Mutating a minibinder against hemerythrin

The target was hemerythrin from Cyanophyceae.

Target sequence: MATWNESLKIGVPLIDVQHQQLFDQMDLLVDSIRNKKDFKQIKNILHFLKMYVANHFGYEEQCMHLYKCPMAGQNQLAHLYFNKRLTEIEVLVDSAQSLDHVADKVSQELIHWFVNHVRGIDSNLGPCAQPTG

Starting binder sequence: ESLAQRLAKIAKEFGLSDDSLVKDLINTAKKYEKDRKKMGKALLKVFEKHPKRLEKYIKMFEGIDFTDPDNVIRGALFIITNMIQEKQ

Modelled complex:
Amino acid sequence: MATWNESLKIGVPLIDVQHQQLFDQMDLLVDSIRNKKDFKQIKNILHFLKMYVANHFGYEEQCMHLYKCPMAGQNQLAHLYFNKRLTEIEVLVDSAQSLDHVADKVSQELIHWFVNHVRGIDSNLGPCAQPTG
Amino acid sequence: ESLAQRLAKIAKEFGLSDDSLVKDLINTAKKYEKDRKKMGKALLKVFEKHPKRLEKYIKMFEGIDFTDPDNVIRGALFIITNMIQEKQ
């Protein structure tokens, strides 16, 4: 089941593309672990997820800084939290140990968390980015 | 949604329809839409035709197995998204 849907759009075109890309990649990571894909495939999926996260967080933080959004600091702290969780998952995958429970960790700590992040913080970027004229 | 459809939609929305790399990616994805393995091989050749455009991604893609056609497809999506970000 795909996590992304149109209700998650915040109305900033590139951000919406990036959010879909992130959710699709995280869903793929969960599905690949649960279907017992080989570790090389899973590591490559995680590699792309890291690149997508870096691009998106950098662009979004830049937008919030440019528009002086009041949630910019809160957003940056939330992104640090997400990156810490992503690093923990990366360590588990890189250890070449069993990936039991890693799929649930991705689902709960990355996917579910990021849905709430998009709805609670990123949704304010559209109104914040309105031209002042 | 096919790769070709997704790339074309992104290119149109963000003004990249005339970019030579973007056109090559879209045309290649259309041509090999029914054969994912051939699509991956052909997309990799598109990367090789645009060496200056791909130069900055070489280090980012280090360690990725491009014999897997899905990784070549993910690479293509990453490149177009990054191009949009640089244009903004």

All structures and changes in binding described here came from computation, not from measurement.

Round 1 made the mutation E62I in a binder loop, where E62 only grazed target H47. The variant ranked lower than the starting design, which remained the baseline. Isoleucine grazed the same residue, so the contacts did not explain the drop.

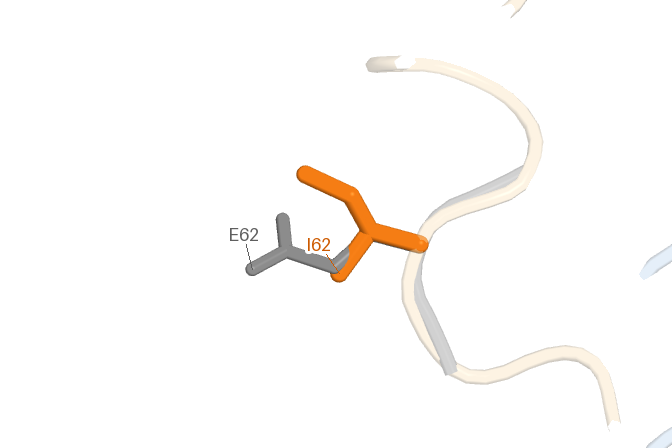
E62I, with the old side chain gray and the new one orange; target residues, blue in other close-ups, are too distant to appear. Throughout, dashed lines are the polar contacts of just the one model drawn; the text follows the consensus of the predictions, so the two can differ.

Round 2 combined F14V+N71A+Q88W. In helix 1, F14 lay against target P13, L14 and V17; in helix 5, N71 hydrogen-bonded to target N44 and touched F48; and loop residue Q88 rested on target Y59. The combination scored below the baseline. W88 still met Y59, but the two smaller residues largely withdrew from the target, a plausible cause of the decline.

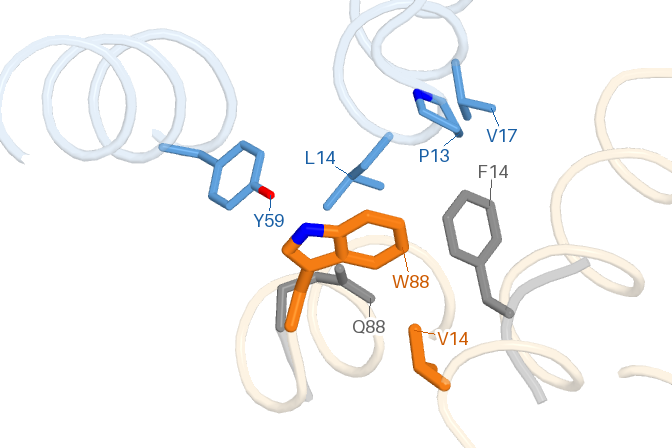
Q88W and F14V with target P13, L14, V17 and Y59.

Round 3 tried E13Y in helix 1, where E13 brushed target P13. The ranking was essentially unchanged. Tyrosine found no lasting contact, suggesting that its ring had little to offer there.

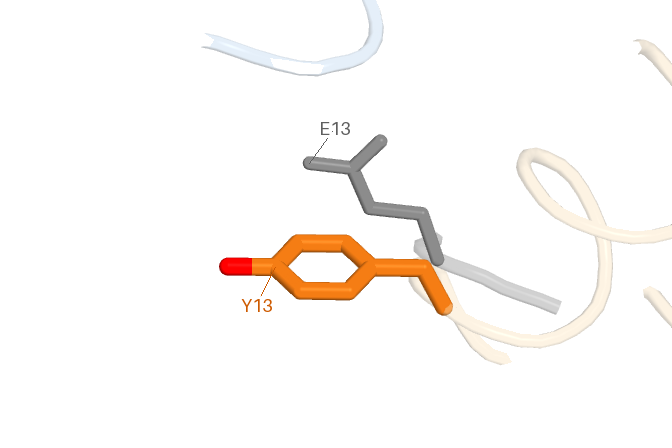
E13Y, with the old binder overlaid on the new pose and no target residue near enough to draw.

Round 4 changed helix 5 with R74V+F78T. R74 touched target F48 and made a backbone hydrogen bond to Y52, while F78 packed against target M51, Y52 and N55. The modelled interface deteriorated sharply. V74 kept both partners, but T78 reached only Y52, and hydrogen bonds from binder N71 and Q85 disappeared. Losing the broad aromatic ring probably mattered, although that mutation was not tested alone.

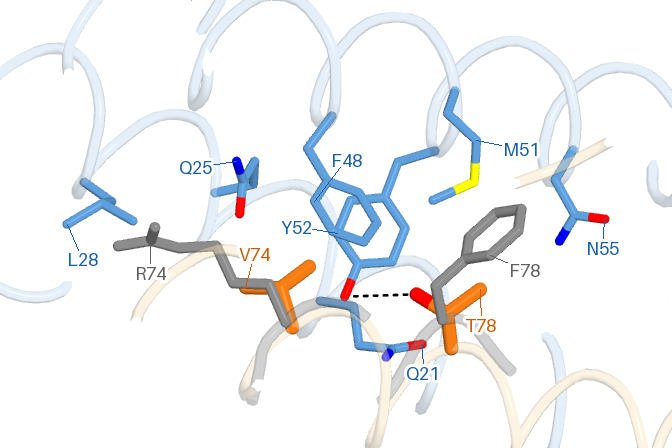
R74V+F78T among target residues including F48, M51, Y52 and N55.

Round 5 tested F61Y+N82L. F61, in helix 4, leaned on target M51, and N82, in helix 5, hydrogen-bonded to target N55. The pair ranked level with the baseline and was not kept. Y61 added contact with target F48, whereas leucine could not make the N55 bond, so gains and losses may have cancelled.

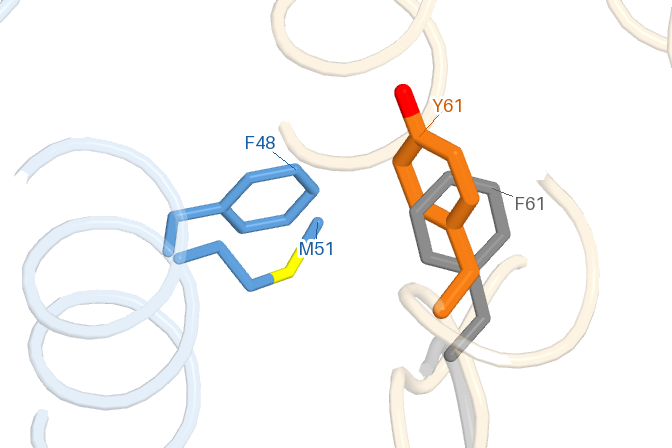
F61Y beside target F48 and M51.

Round 6 introduced R74W, replacing the arginine next to target F48 and Y52. The variant scored about the same and was set aside. Tryptophan reached further, to target L28 and I45, but binder D65 and N71 lost their hydrogen bonds to target N44, perhaps offsetting the extra hydrophobic contact.

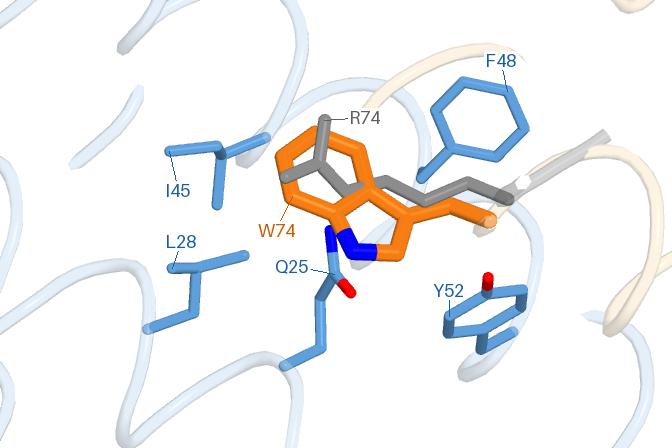
R74W with target Q25, L28, I45, F48 and Y52.

Round 7 brought together E13K+D65E+I84F. E13 skimmed target P13, loop residue D65 formed a salt bridge with target K40 and a backbone hydrogen bond to N44, and I84 in helix 5 touched target L14. This design ranked worse. The replacements kept those partners, but binder N71 lost its bond to N44 and Q88 left target Y59. The longer side chains may have shifted the overall fit.

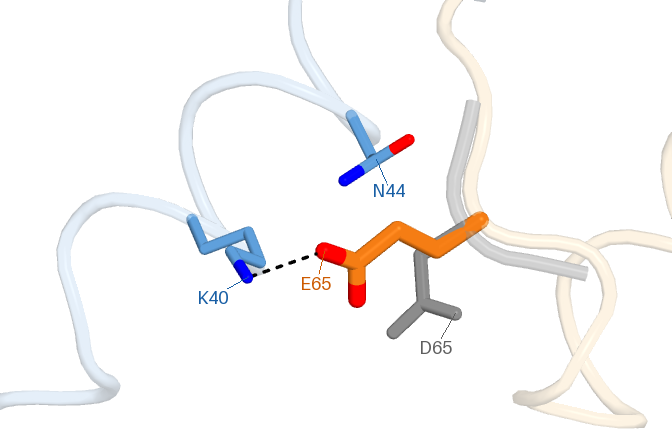
D65E beside target K40 and N44.

Round 8 placed N71R+Q85H in helix 5. N71 engaged target N44 and F48, while Q85 hydrogen-bonded to target Q18 and the N55 backbone and lay against L14, N55 and Y59. The variant was expected to be a much weaker binder. It could not be placed reliably on the target, leaving its contacts unknown. Both amides may have helped to position the helix.

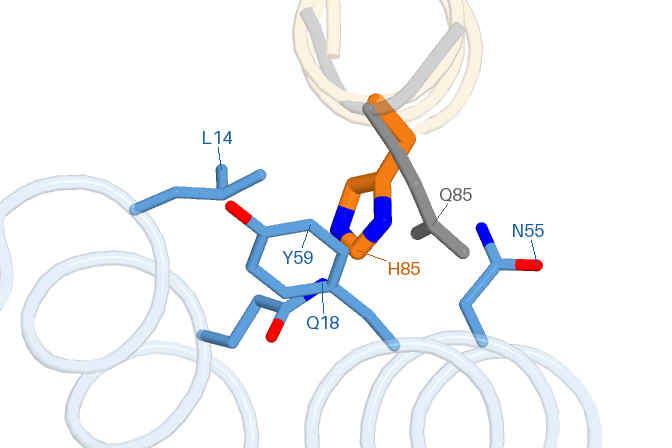
Q85H, with the variant overlaid on the earlier pose, near target L14, Q18, N55 and Y59.

Round 9 made T81L in helix 5, where threonine scarcely reached target L14, Q18 and Q21. It ranked higher and became the baseline. Leucine packed against Q21, which also gained a hydrogen bond from binder R6. The longer nonpolar side chain probably filled space that threonine had left open.

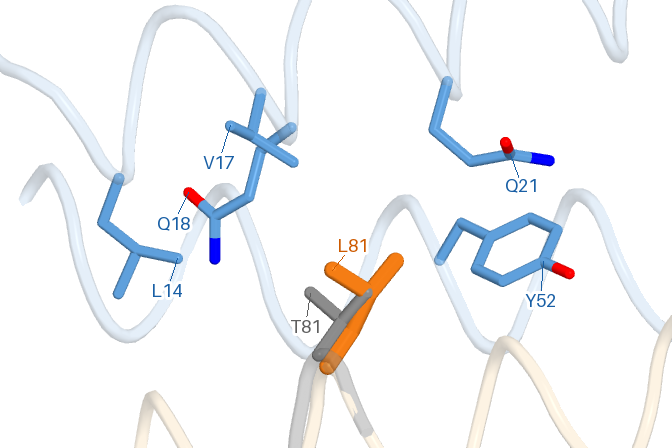
T81L with target L14, V17, Q18, Q21 and Y52.

Round 10 applied G75A+Q85P to the same helix. G75 lay just within reach of target F48, and Q85 engaged target Q18, N55 and Y59. The result scored below the new baseline. A75 settled against F48, and P85 touched target L14 and Y59 without glutamine's hydrogen bonds. That loss, with proline's tendency to disturb helices, was the likely cost.

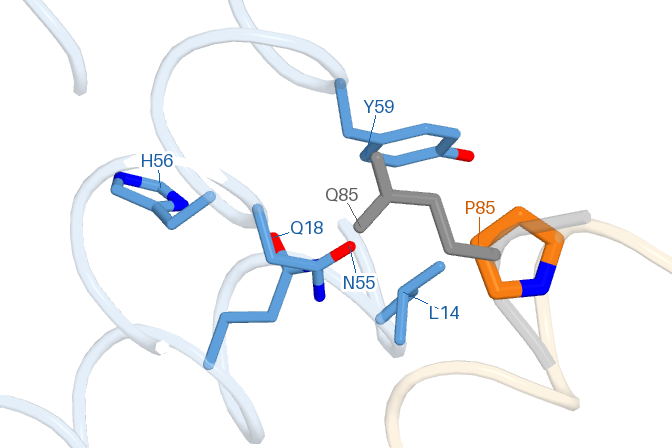
Q85P with target L14, Q18, N55, H56 and Y59.

Round 11 tested D65N+Q85Y, changing the loop residue beside target K40 and N44 and the glutamine bonded to target Q18 and N55. The modelled interface deteriorated. N65 kept its backbone bond but left K40, and Y85 touched only target Y59. Removing either the negative charge or glutamine's hydrogen bonds could have been responsible.

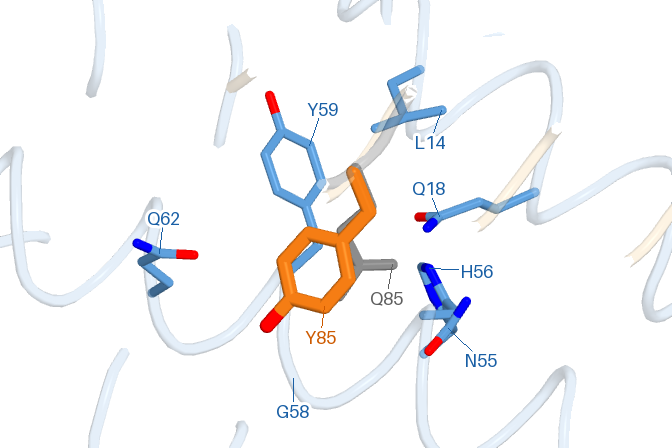
Q85Y among target residues including Q18, N55 and Y59.

Round 12 combined I64R+R74W+N82Q. Loop residue I64 rested on target H47 and F48, R74 met target F48 and Y52, and N82 bonded to target N55. The design ranked far lower. R64 bonded to target N44 but abandoned F48, while W74 spread its contacts and Q82 retained the N55 bond. Since R74W alone had been neutral, suspicion fell on the charge replacing hydrophobic I64, though its effect was not isolated.

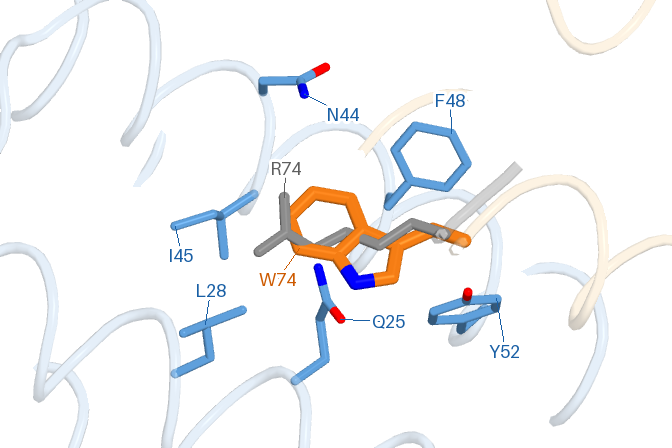
R74W with target Q25, L28, N44, I45, F48 and Y52.

Round 13 paired M60Q+G75A. M60, in helix 4, made a backbone hydrogen bond to target H47, and G75 hardly touched target F48. The pair scored above the baseline, and both mutations were carried forward. Q60 kept the bond, A75 packed against F48, and binder I10 met target P13 and L14. Alanine plausibly filled a small gap and steadied the helix, but Q60 may also have contributed.

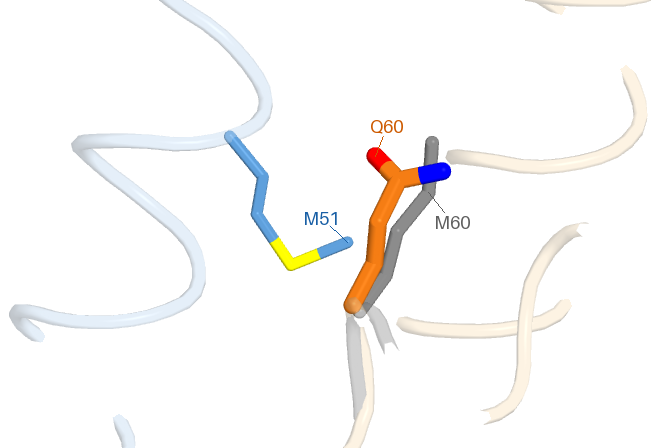
M60Q beside target M51.

Round 14 tried R6K in helix 1, where arginine touched target V17 and hydrogen-bonded to Q20. The ranking hardly moved, and R6 stayed. Lysine only brushed those residues, suggesting that these particular contacts were dispensable.

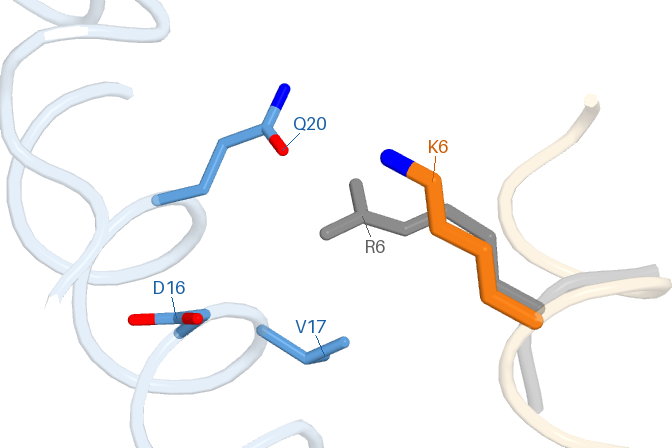
R6K with target D16, V17 and Q20.

Round 15 made L3F, also in helix 1, where leucine grazed target V17 and Q21. The variant scored on a par with the baseline, which was retained. Phenylalanine made no persistent contact, as might be expected at the edge of an interface.

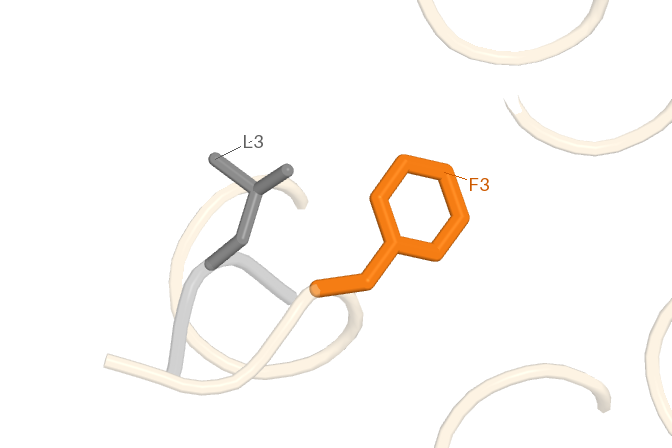
L3F, with the old binder overlaid on the new pose and no target residue near enough to draw.

Round 16 introduced L7M+E13M+N82D. In helix 1, L7 skimmed target V17 and E13 now had no stable partner; N82 bonded to target N55. The variant was expected to be a stronger binder and became the baseline. M7 made no lasting contact, M13 brushed target P13 and V17, and D82 kept the bond. Binder F14 replaced I10 against target P13 and L14. Helix 1 may have seated better, but the contacts singled out no one mutation.

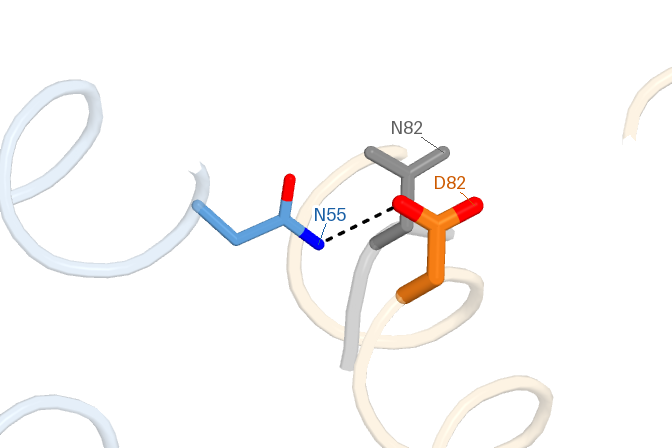
N82D beside target N55.

Round 17 tested F61W+D68L+F78Y. F61 lay on target M51, loop residue D68 grazed target Q41, and F78 covered target M51, Y52 and N55. The combination ranked worse. W61 and L68 kept similar contacts, and Y78 hydrogen-bonded to N55 while still touching M51 and Y52, so the contacts offered no clear explanation.

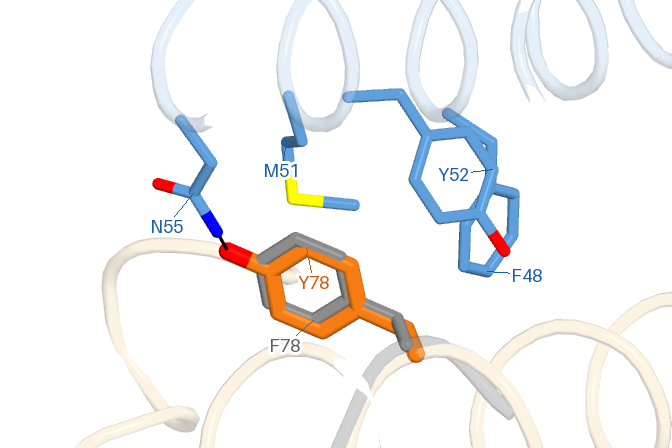
F78Y with target F48, M51, Y52 and N55.

Round 18 altered helix 1 with R6N+F14V. R6 now hydrogen-bonded to target Q21, and F14 rested on target P13 and L14. The variant scored below the baseline. N6 only brushed target V17, and V14 lost steady contact. As in round 2, valine was probably too short to reach this hydrophobic patch, although F14V never appeared alone.

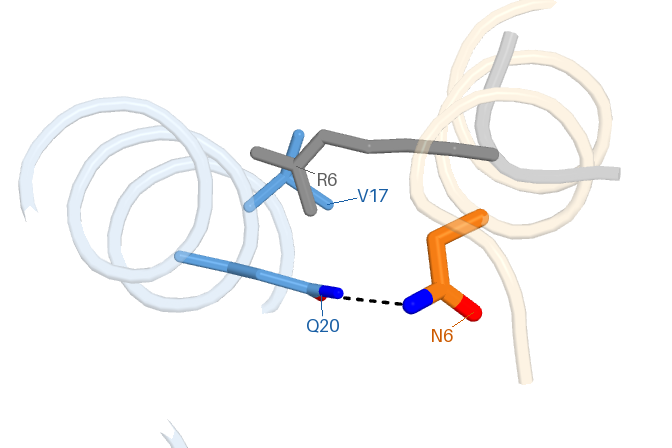
R6N near target V17 and Q20, with the old binder overlaid on the new pose.

Round 19 combined R6A+D70E+L81T. R6 bonded to target Q21, D70 in helix 5 had no regular partner, and L81 packed against target Q21 and Y52. The design ranked far worse. Neither A6 nor E70 held the target, and T81 traded leucine's packing for a hydrogen bond to Q21. Together with round 9, this suggested that packing mattered more at position 81, though losing R6 may have added to the cost.

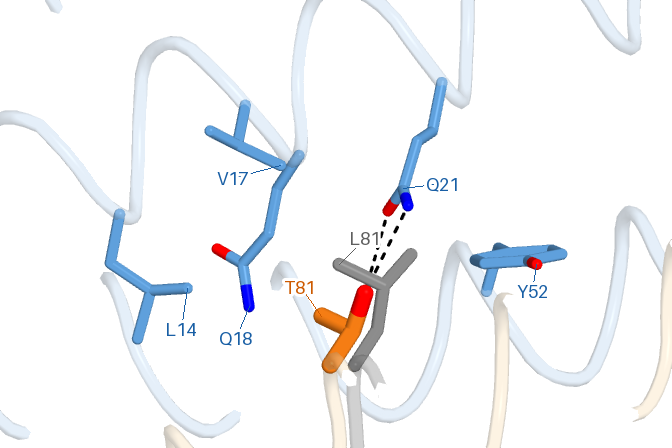
L81T with target L14, V17, Q18, Q21 and Y52.

The best design was the baseline from round 16, carrying L7M+E13M+M60Q+G75A+T81L+N82D. It ranked far higher than the starting design, and its interface was predicted with confidence.

Final binder sequence: ESLAQRMAKIAKMFGLSDDSLVKDLINTAKKYEKDRKKMGKALLKVFEKHPKRLEKYIKQFEGIDFTDPDNVIRAALFIILDMIQEKQ

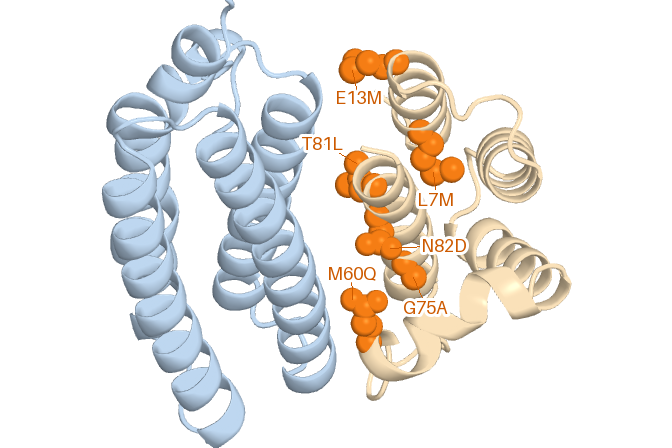
The final complex, with the target pale blue, the binder pale orange and the side chains changed from the start as orange spheres.

The predictions favored a binder whose helix 5 carried the interface with nonpolar side chains: leucine at 81 against target Q21 and Y52, phenylalanine at 78 against target M51, Y52 and N55, and alanine at 75 against target F48. Of these, only the leucine was shown to help on its own. Around them, the favored designs kept binder F61 on target M51, hydrophobic I64 on target H47 and F48, and aromatic F14 on target P13 and L14.

The preferred polar contacts were binder N71 with target N44, binder Q85 with target Q18 and N55, binder D82 with target N55, and acidic binder D65 near target K40. The predictions argued against shrinking positions 14, 78 or 81, placing arginine at 64, or replacing N71 or Q85, although most of that evidence came from combined mutations. Adding aromatic bulk at binder positions 3, 13 or 74 brought no predicted gain.